Designing a nanobody against CutA from Thermus thermophilus

The surface this nanobody covers on CutA, a divalent-cation tolerance protein, consists mainly of two helices and their adjoining loops, with a stretch of strand off to one side. Every structure and outcome below is computed from a structural model, so treat the effects as plausible predictions that no experiment has checked.

Target sequence: MEEVVLITVPSEEVARTIAKALVEERLAACVNIVPGLTSIYRWQGEVVEDQELLLLVKTTTHAFPKLKERVKALHPYTVPEIVALPIAEGNREYLDWLRENTG

Starting nanobody: QVQLVESGGGMVQPGGSLRLSCAASGFTGDDYHMSWVRRAPGKGPEWVSYIINKEGIILYADSVKGRFTISRDNAKNTLYLQMNSLKPEDTALYYCARRDDDDPDKEYWGQGTQVTVSS

Predicted complex (target, then binder):
């Protein structure tokens, strides 16, 4: 099953390092790096605000366990945001390409 | 018992330089992740710089790239942050943090060292 994995990263260097590793190691077919993310969350009892980037990672359910481990090894956060969403529908040729380039 | 102790903070004028140190004791092995994280009054933690020792990877926040340099001295078990071209917005309490590859869910922090950049 095809998935989009959402990963939040604190900088462009981290984004590029993770994105390149995932594609080179065939854990993802493609990663989009989206700048301009504002994160508002609770940390140690306070509501705080950060500027971050979002990775849109195109991959498969089969690849996800190894993808998660690889991201955790590269990410500066101890508990990074890594959330997978199933792709319900898509352009068949694009999804075929995604599967061919993952694994 | 493991410990991280930061030092080297102080007051400096804009454009000045400081070098922070993080002395680590009680840790074993060379497979670790170490970070500099800063917190300004009224703001949340901002990751500044990161080293993945096993892979030889060094990364910086966009706001400090080109001005700050992370380095380490293995003989002294000490991580450094060279901060150049300091700006008032760099004013913060700077923490050193470490996690080891064999226990990656556990992160150790120091007490912090204050950096104040003002005229």
């Amino acid at each position: 099953m095809e998935e989009v994995v959402l990963i939040t990263v604190p900088s462009e260097e981290v984004a590029r390092t993770i994105a390149k590793a995932l594609v080179e190691e065939r854990l993802a077919a493609c990663v989009n790096i989206v700048p301009g993310l504002t994160s508002i969350y609770r940390w140690q009892g306070e509501v705080v605000e950060d500027q971050e980037l979002l990775l849109l990672v195109k991959t498969t359910t089969h690849a996800f366990p190894k993808l998660k481990e690889r991201v955790k090894a590269l990410h500066p956060y101890t508990v990074p945001e890594i959330v997978a969403l199933p792709i319900a529908e898509g352009n068949r040729e694009y999804l075929d390409w995604l599967r061919e380039n993952t694994g | 018992q493991v410990q991280l102790v930061e030092s080297g903070g102080g007051m400096v004028q804009p454009g000045g330089s400081l070098r922070l140190s993080c002395a680590a004791s009680g840790f074993t092995g060379d497979d670790y992740h170490m970070s500099w994280v800063r917190r300004a009054p009224g703001k949340g933690p901002e990751w500044v710089s990161y080293i993945i020792n096993k892979e030889g990877i060094i990364l910086y926040a966009d706001s400090v790239k080109g001005r700050f340099t992370i380095s380490r001295d293995n003989a002294k078990n000490t991580l450094y942050l060279q901060m150049n071209s300091l700006k008032p917005e760099d004013t913060a309490l700077y923490y050193c943090a470490r996690r080891d590859d064999d226990d990656p869910d556990k992160e150790y922090w120091g007490q912090g060292t204050q950096v104040t950049v003002s005229s």

Numbering runs sequentially along each chain and follows no antibody scheme. At the start, the binder's CDR1 and CDR3 face target residues K72 to T78, where a helix ends in a loop. CDR2 spans both helices, and the framework reaches target P10, V14, W43 and their neighbors. Each round is made from, and compared with, the best design so far.

1. Y50W with I52F is disfavored by the calculation. In CDR2, Y50 hydrogen-bonds to the backbone of target H75, while tryptophan gives up that bond and lies against target P10, V14 and P76. Binder W47 loses P10 and V14, suggesting that the two large rings compete for one patch. F52 touches target L74, as isoleucine does.

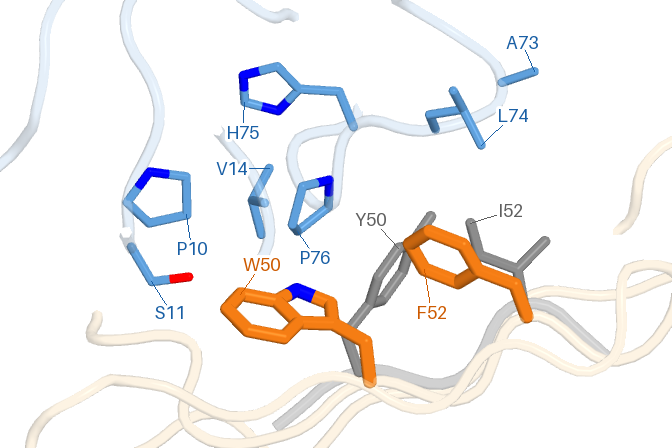
Y50W and I52F near target P10, V14, L74 and P76, with old side chains in gray, new ones in orange and target residues in blue. These views use one predicted model apiece and draw its polar contacts as dashes; the discussion ignores those that don't recur across predictions.

2. M34S, in CDR1, is predicted to be damaging. Neither side chain has a steady target contact, so the effect is probably indirect. Neighboring binder H33 loses its hydrogen bond to the backbone of target A73, which may reflect a shift in the loop.

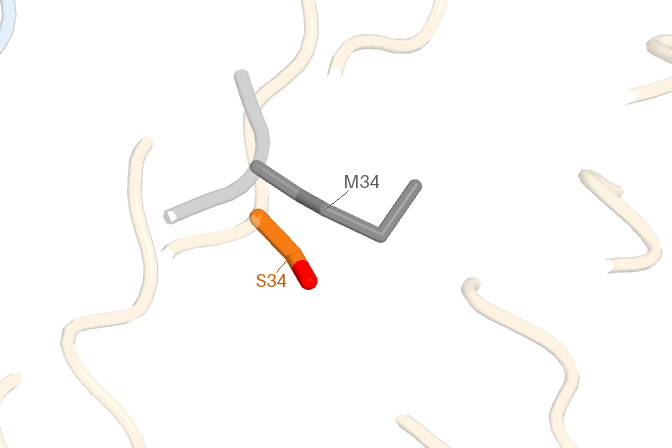
M34S, with no target residue close enough to draw.

3. R99V, in CDR3, is strongly disfavored. Arginine hydrogen-bonds to the backbone of target K72, H75, P76 and Y77 and rests against T78. Exposed carbonyls at the end of a helix suit a long, positively charged donor, a role valine cannot fill. The model cannot place this variant reliably, so its new contacts are unknown.

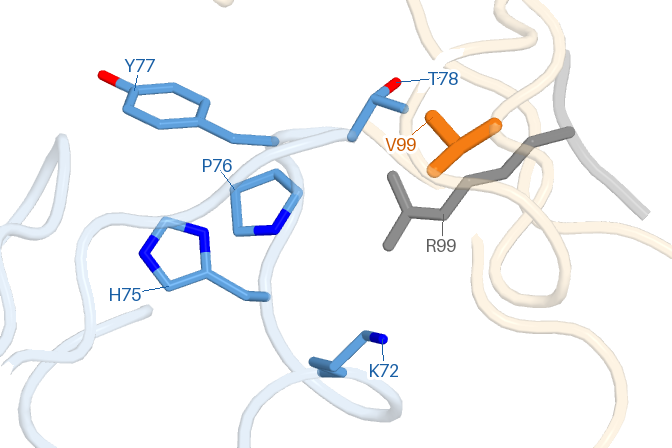
R99V beside target K72 and H75 to T78.

4. For H33T with R99L, the prediction is unfavorable. L99 still touches target T78 but makes none of arginine's backbone bonds, and T33 loses the bond to target A73. Both edits remove hydrogen bonds from the same region, so either may contribute.

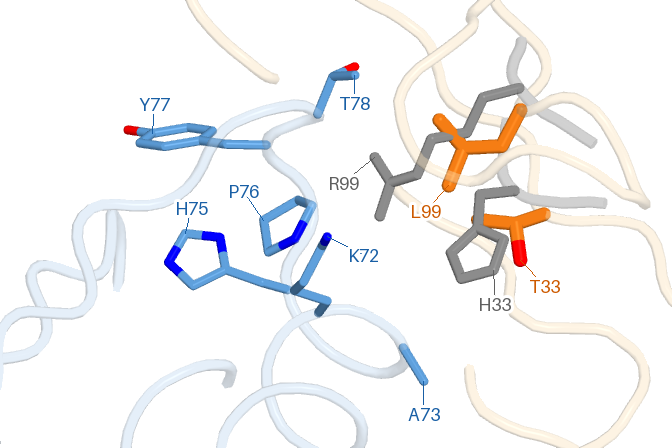
H33T and R99L near target K72, A73 and H75 to T78.

5. H33Q is favored by the calculation and carried forward. Glutamine keeps the bond to the backbone of target A73 and also reaches that of H75, while binder Y50 shifts from target H75 to L74. The flexible amide probably fits this stretch of backbone better than the histidine ring.

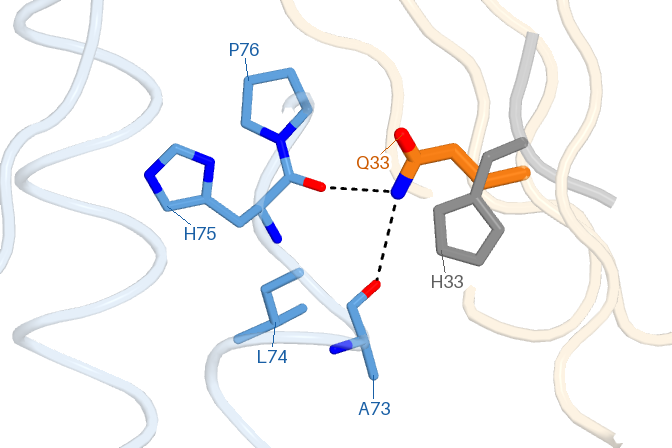
H33Q alongside target A73 to P76.

6. R99K with P104L is predicted to be advantageous, and both edits are kept. Lysine preserves the positive charge and the backbone bonds to target H75 and Y77, though it lets go of K72 and T78. Further along CDR3, proline only grazes target T78, whereas leucine settles on A73, as does binder Y32. Covering that small nonpolar residue may help, but the round does not separate the two edits.

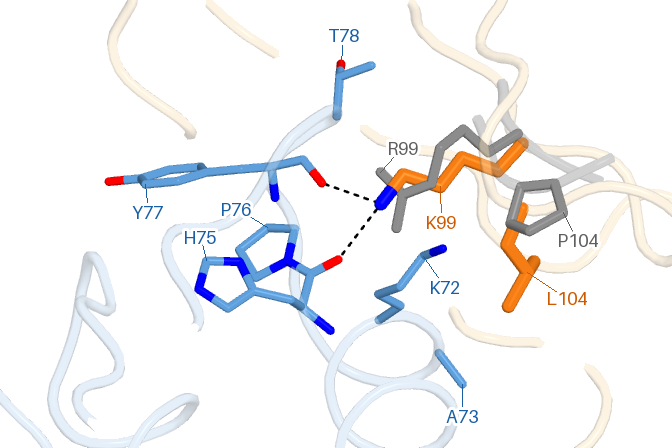
R99K and P104L with target A73, H75, Y77 and T78.

7. Together, Y50L, K99S and L104W are predicted to be very damaging. S99 has no steady contact in place of lysine's backbone bonds. L50 keeps target P76 but loses tyrosine's packing and hydrogen bond at L74, and binder D105 loses its salt bridge to target K72. W104 covers target K72 and A73, apparently without making up for the missing polar contacts.

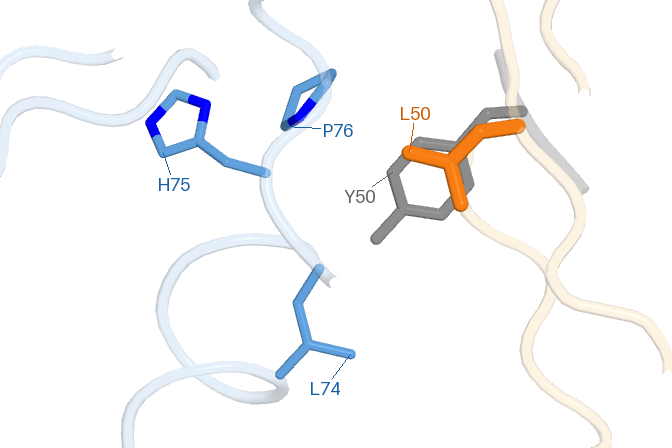
Y50L next to target L74, H75 and P76.

8. I52L with L59M, both in CDR2, is heavily disfavored. Isoleucine sits against target L74, which leucine only brushes, while M59 meets the same target E13, V14 and T17 as before. Side-chain shape may matter here, although these modest contact changes do not fully explain so large a setback.

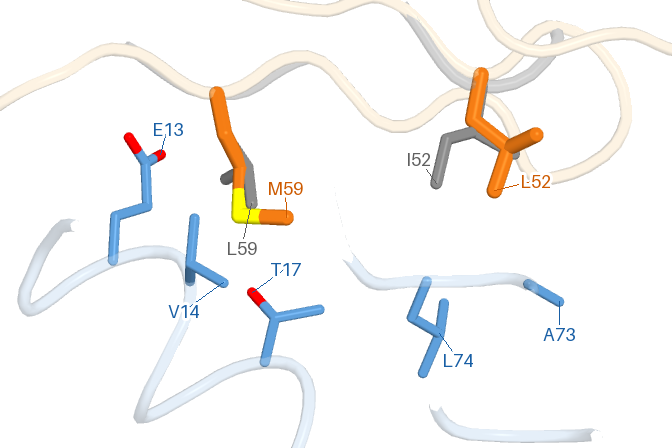
I52L and L59M with target E13, V14, T17 and L74.

9. The combination of Y32V, E55W and E107H is disfavored. V32 loses target A73, and W55 trades a salt bridge with target R70 for packing against R70, A73 and L74. H107 retains glutamate's hydrogen bond and contact with target T78, which makes the first two edits the likelier causes.

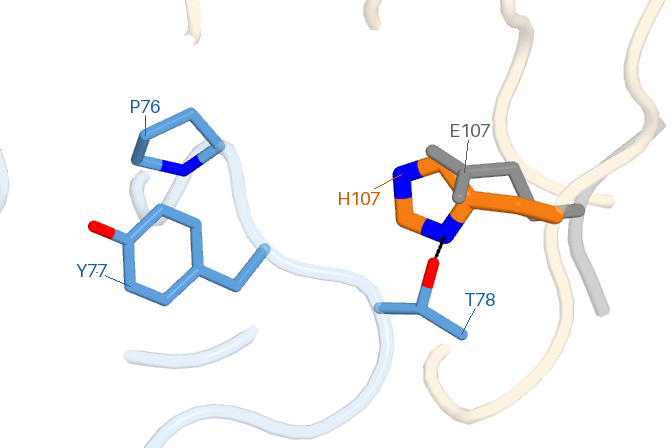
E107H near target P76, Y77 and T78.

10. Q33V with E107S is predicted to be damaging. Serine maintains the hydrogen bond and contact with target T78, but valine cannot replace glutamine's bond to the backbone of target H75 and finds no steady contact of its own. Binder Y32 also leaves target A73, so the cost plausibly lies in CDR1.

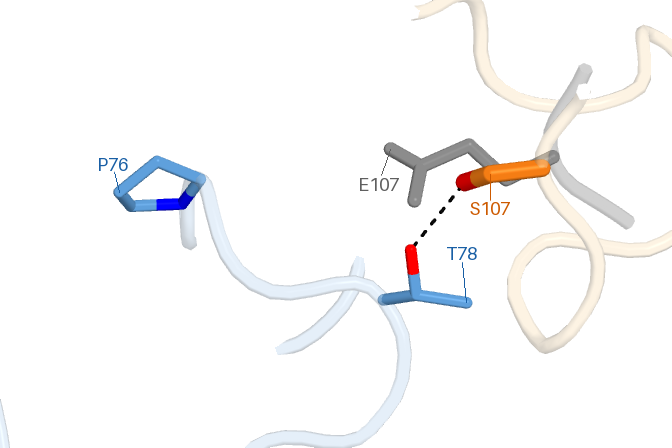
E107S beside target P76 and T78.

11. N53E, D101L and E107F are favored as a set and give the new best design so far. In CDR3, L101 reaches target A73, where aspartate has no steady contact, and binder Y32 leaves that spot. F107 lies against target T78 without glutamate's hydrogen bond, while binder position 53 stays out of steady contact. Binder Q33 and K99 gain backbone bonds to target A73 and K72, respectively. Nonpolar cover around these bonds may be the benefit, though no edit is isolated.

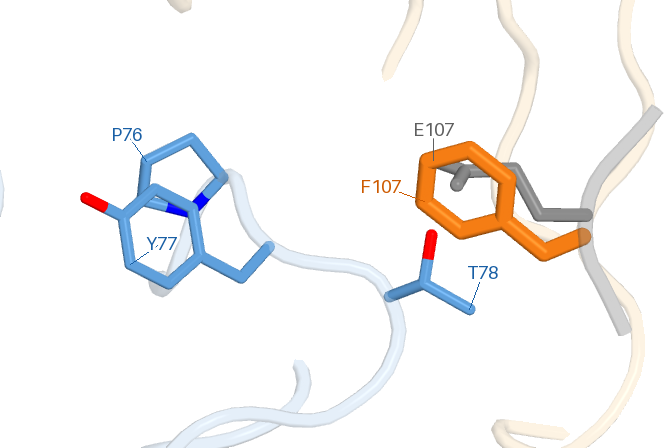
E107F with target P76, Y77 and T78.

12. Q33L, M34E and F107E are predicted to be tolerated, with no clear change, and are not kept. L33 exchanges glutamine's backbone bonds for contact with target L74, E107 regains the hydrogen bond to target T78, and position 34 remains off the interface. The gains and losses may cancel.

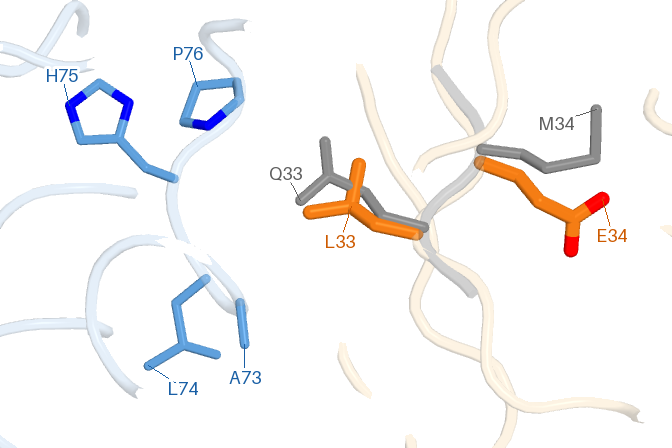
Q33L and M34E, shown with target A73 to P76.

13. M34D with K106L is slightly favored, and both are carried forward. Neither position has a steady target contact before or after, so the contacts do not explain the gain. The result does caution against reading round 2 as a requirement for methionine.

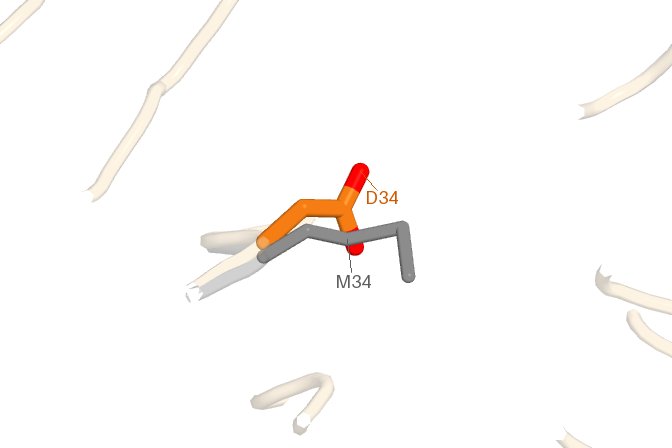
M34D, with no target residue near enough to be shown.

14. E55S with L104R is disfavored by the calculation. Arginine stays against target K72 and A73 and turns leucine's contact with E69 into a salt bridge and a backbone bond. However, S55 loses the salt bridge to target R70, and binder I52 and I57 come away from target L74 and T17. The loosening of CDR2 may outweigh the new charge pair.

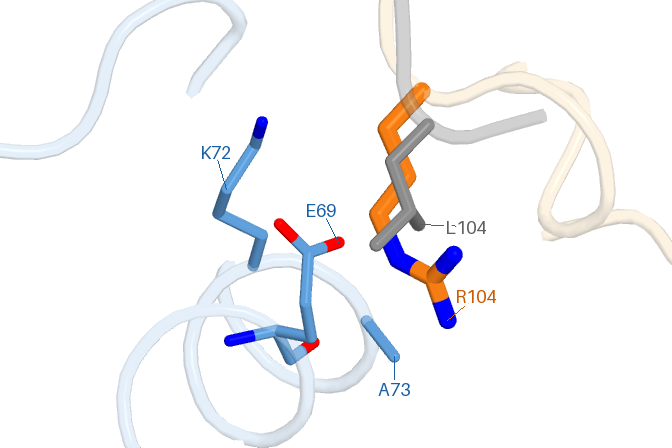
L104R facing target E69, K72 and A73.

15. For Q33I with E55Q, the calculation predicts damage. I33 touches target L74 instead of bonding to the backbone of A73 and H75, and neutral Q55 only skims target R70. Since leucine at 33 makes a similar trade in round 12 without a net cost, the lost salt bridge is a reasonable suspect.

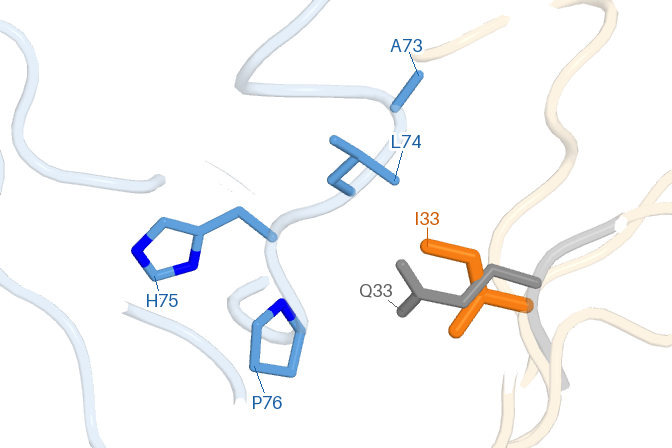
Q33I near target A73 to P76.

16. L59Y with K99L is predicted to be severely damaging. L99 hardly reaches target K72 and forfeits the backbone bonds to K72, H75 and Y77. Y59 shifts from target T17 toward S11, and binder W47 loses target P10 and V14. Both edits may contribute, and the result fits the other rounds that remove a long donor from position 99.

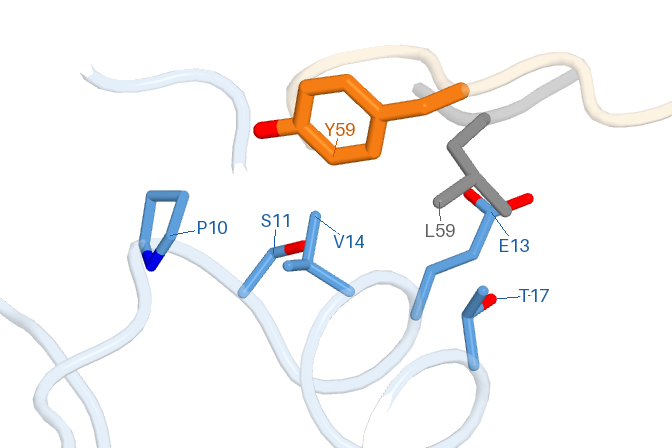
L59Y among target P10, S11, E13, V14 and T17.

17. Q33L with F107E comes out about neutral in the calculation, and the best design so far stands. L33 loses the backbone bonds to target A73 and H75 and makes only glancing contact, while E107 adds a hydrogen bond to target T78. As in round 12, the edits may offset each other, or each may matter little.

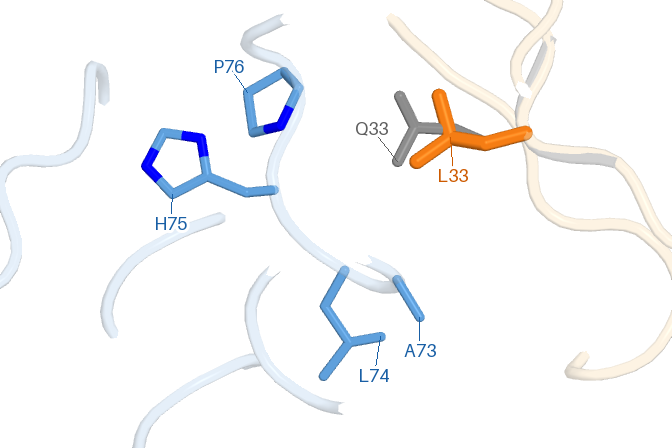
Q33L beside target A73 to P76.

The overall best is the design from round 13, which the calculation favors strongly over the start and models with a confident interface. It carries H33Q, M34D, N53E, R99K, D101L, P104L, K106L and E107F.

Final sequence: QVQLVESGGGMVQPGGSLRLSCAASGFTGDDYQDSWVRRAPGKGPEWVSYIIEKEGIILYADSVKGRFTISRDNAKNTLYLQMNSLKPEDTALYYCARKDLDDLDLFYWGQGTQVTVSS

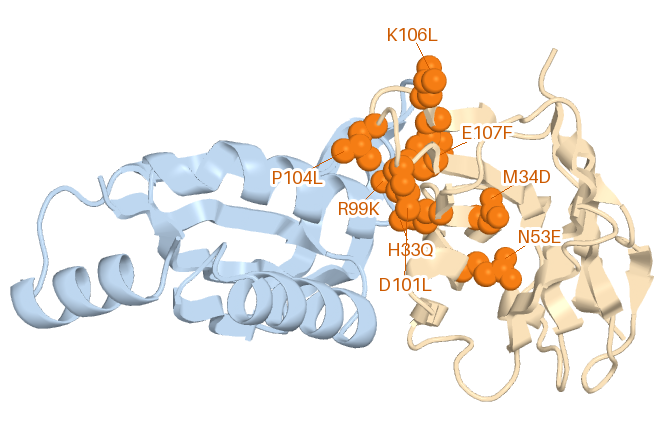
The whole final complex, with the target in pale blue, the binder in pale orange and side chains that differ from the start as orange spheres.

What the predictions favor most consistently on this target is a long, positively charged donor at binder position 99, lysine or arginine, reaching the target backbone from K72 to Y77. Glutamine at binder 33 suits the same region better than histidine, although leucine is tolerated there alongside F107E. Designs with leucines at binder 101 and 104 over target A73 are favored, while position 107 can contact target T78 with varied side chains.

In CDR2, the predictions favor keeping Y50 and I52 against target L74, L59 along target E13, V14 and T17, and E55 paired with target R70, with room left for framework W47 on target P10, V14 and P76. They argue against short or nonpolar residues at 99. More tentatively, because those edits all come in combinations, they also argue against removing the negative charge at 55 or reshaping the side chains at 50, 52 and 59.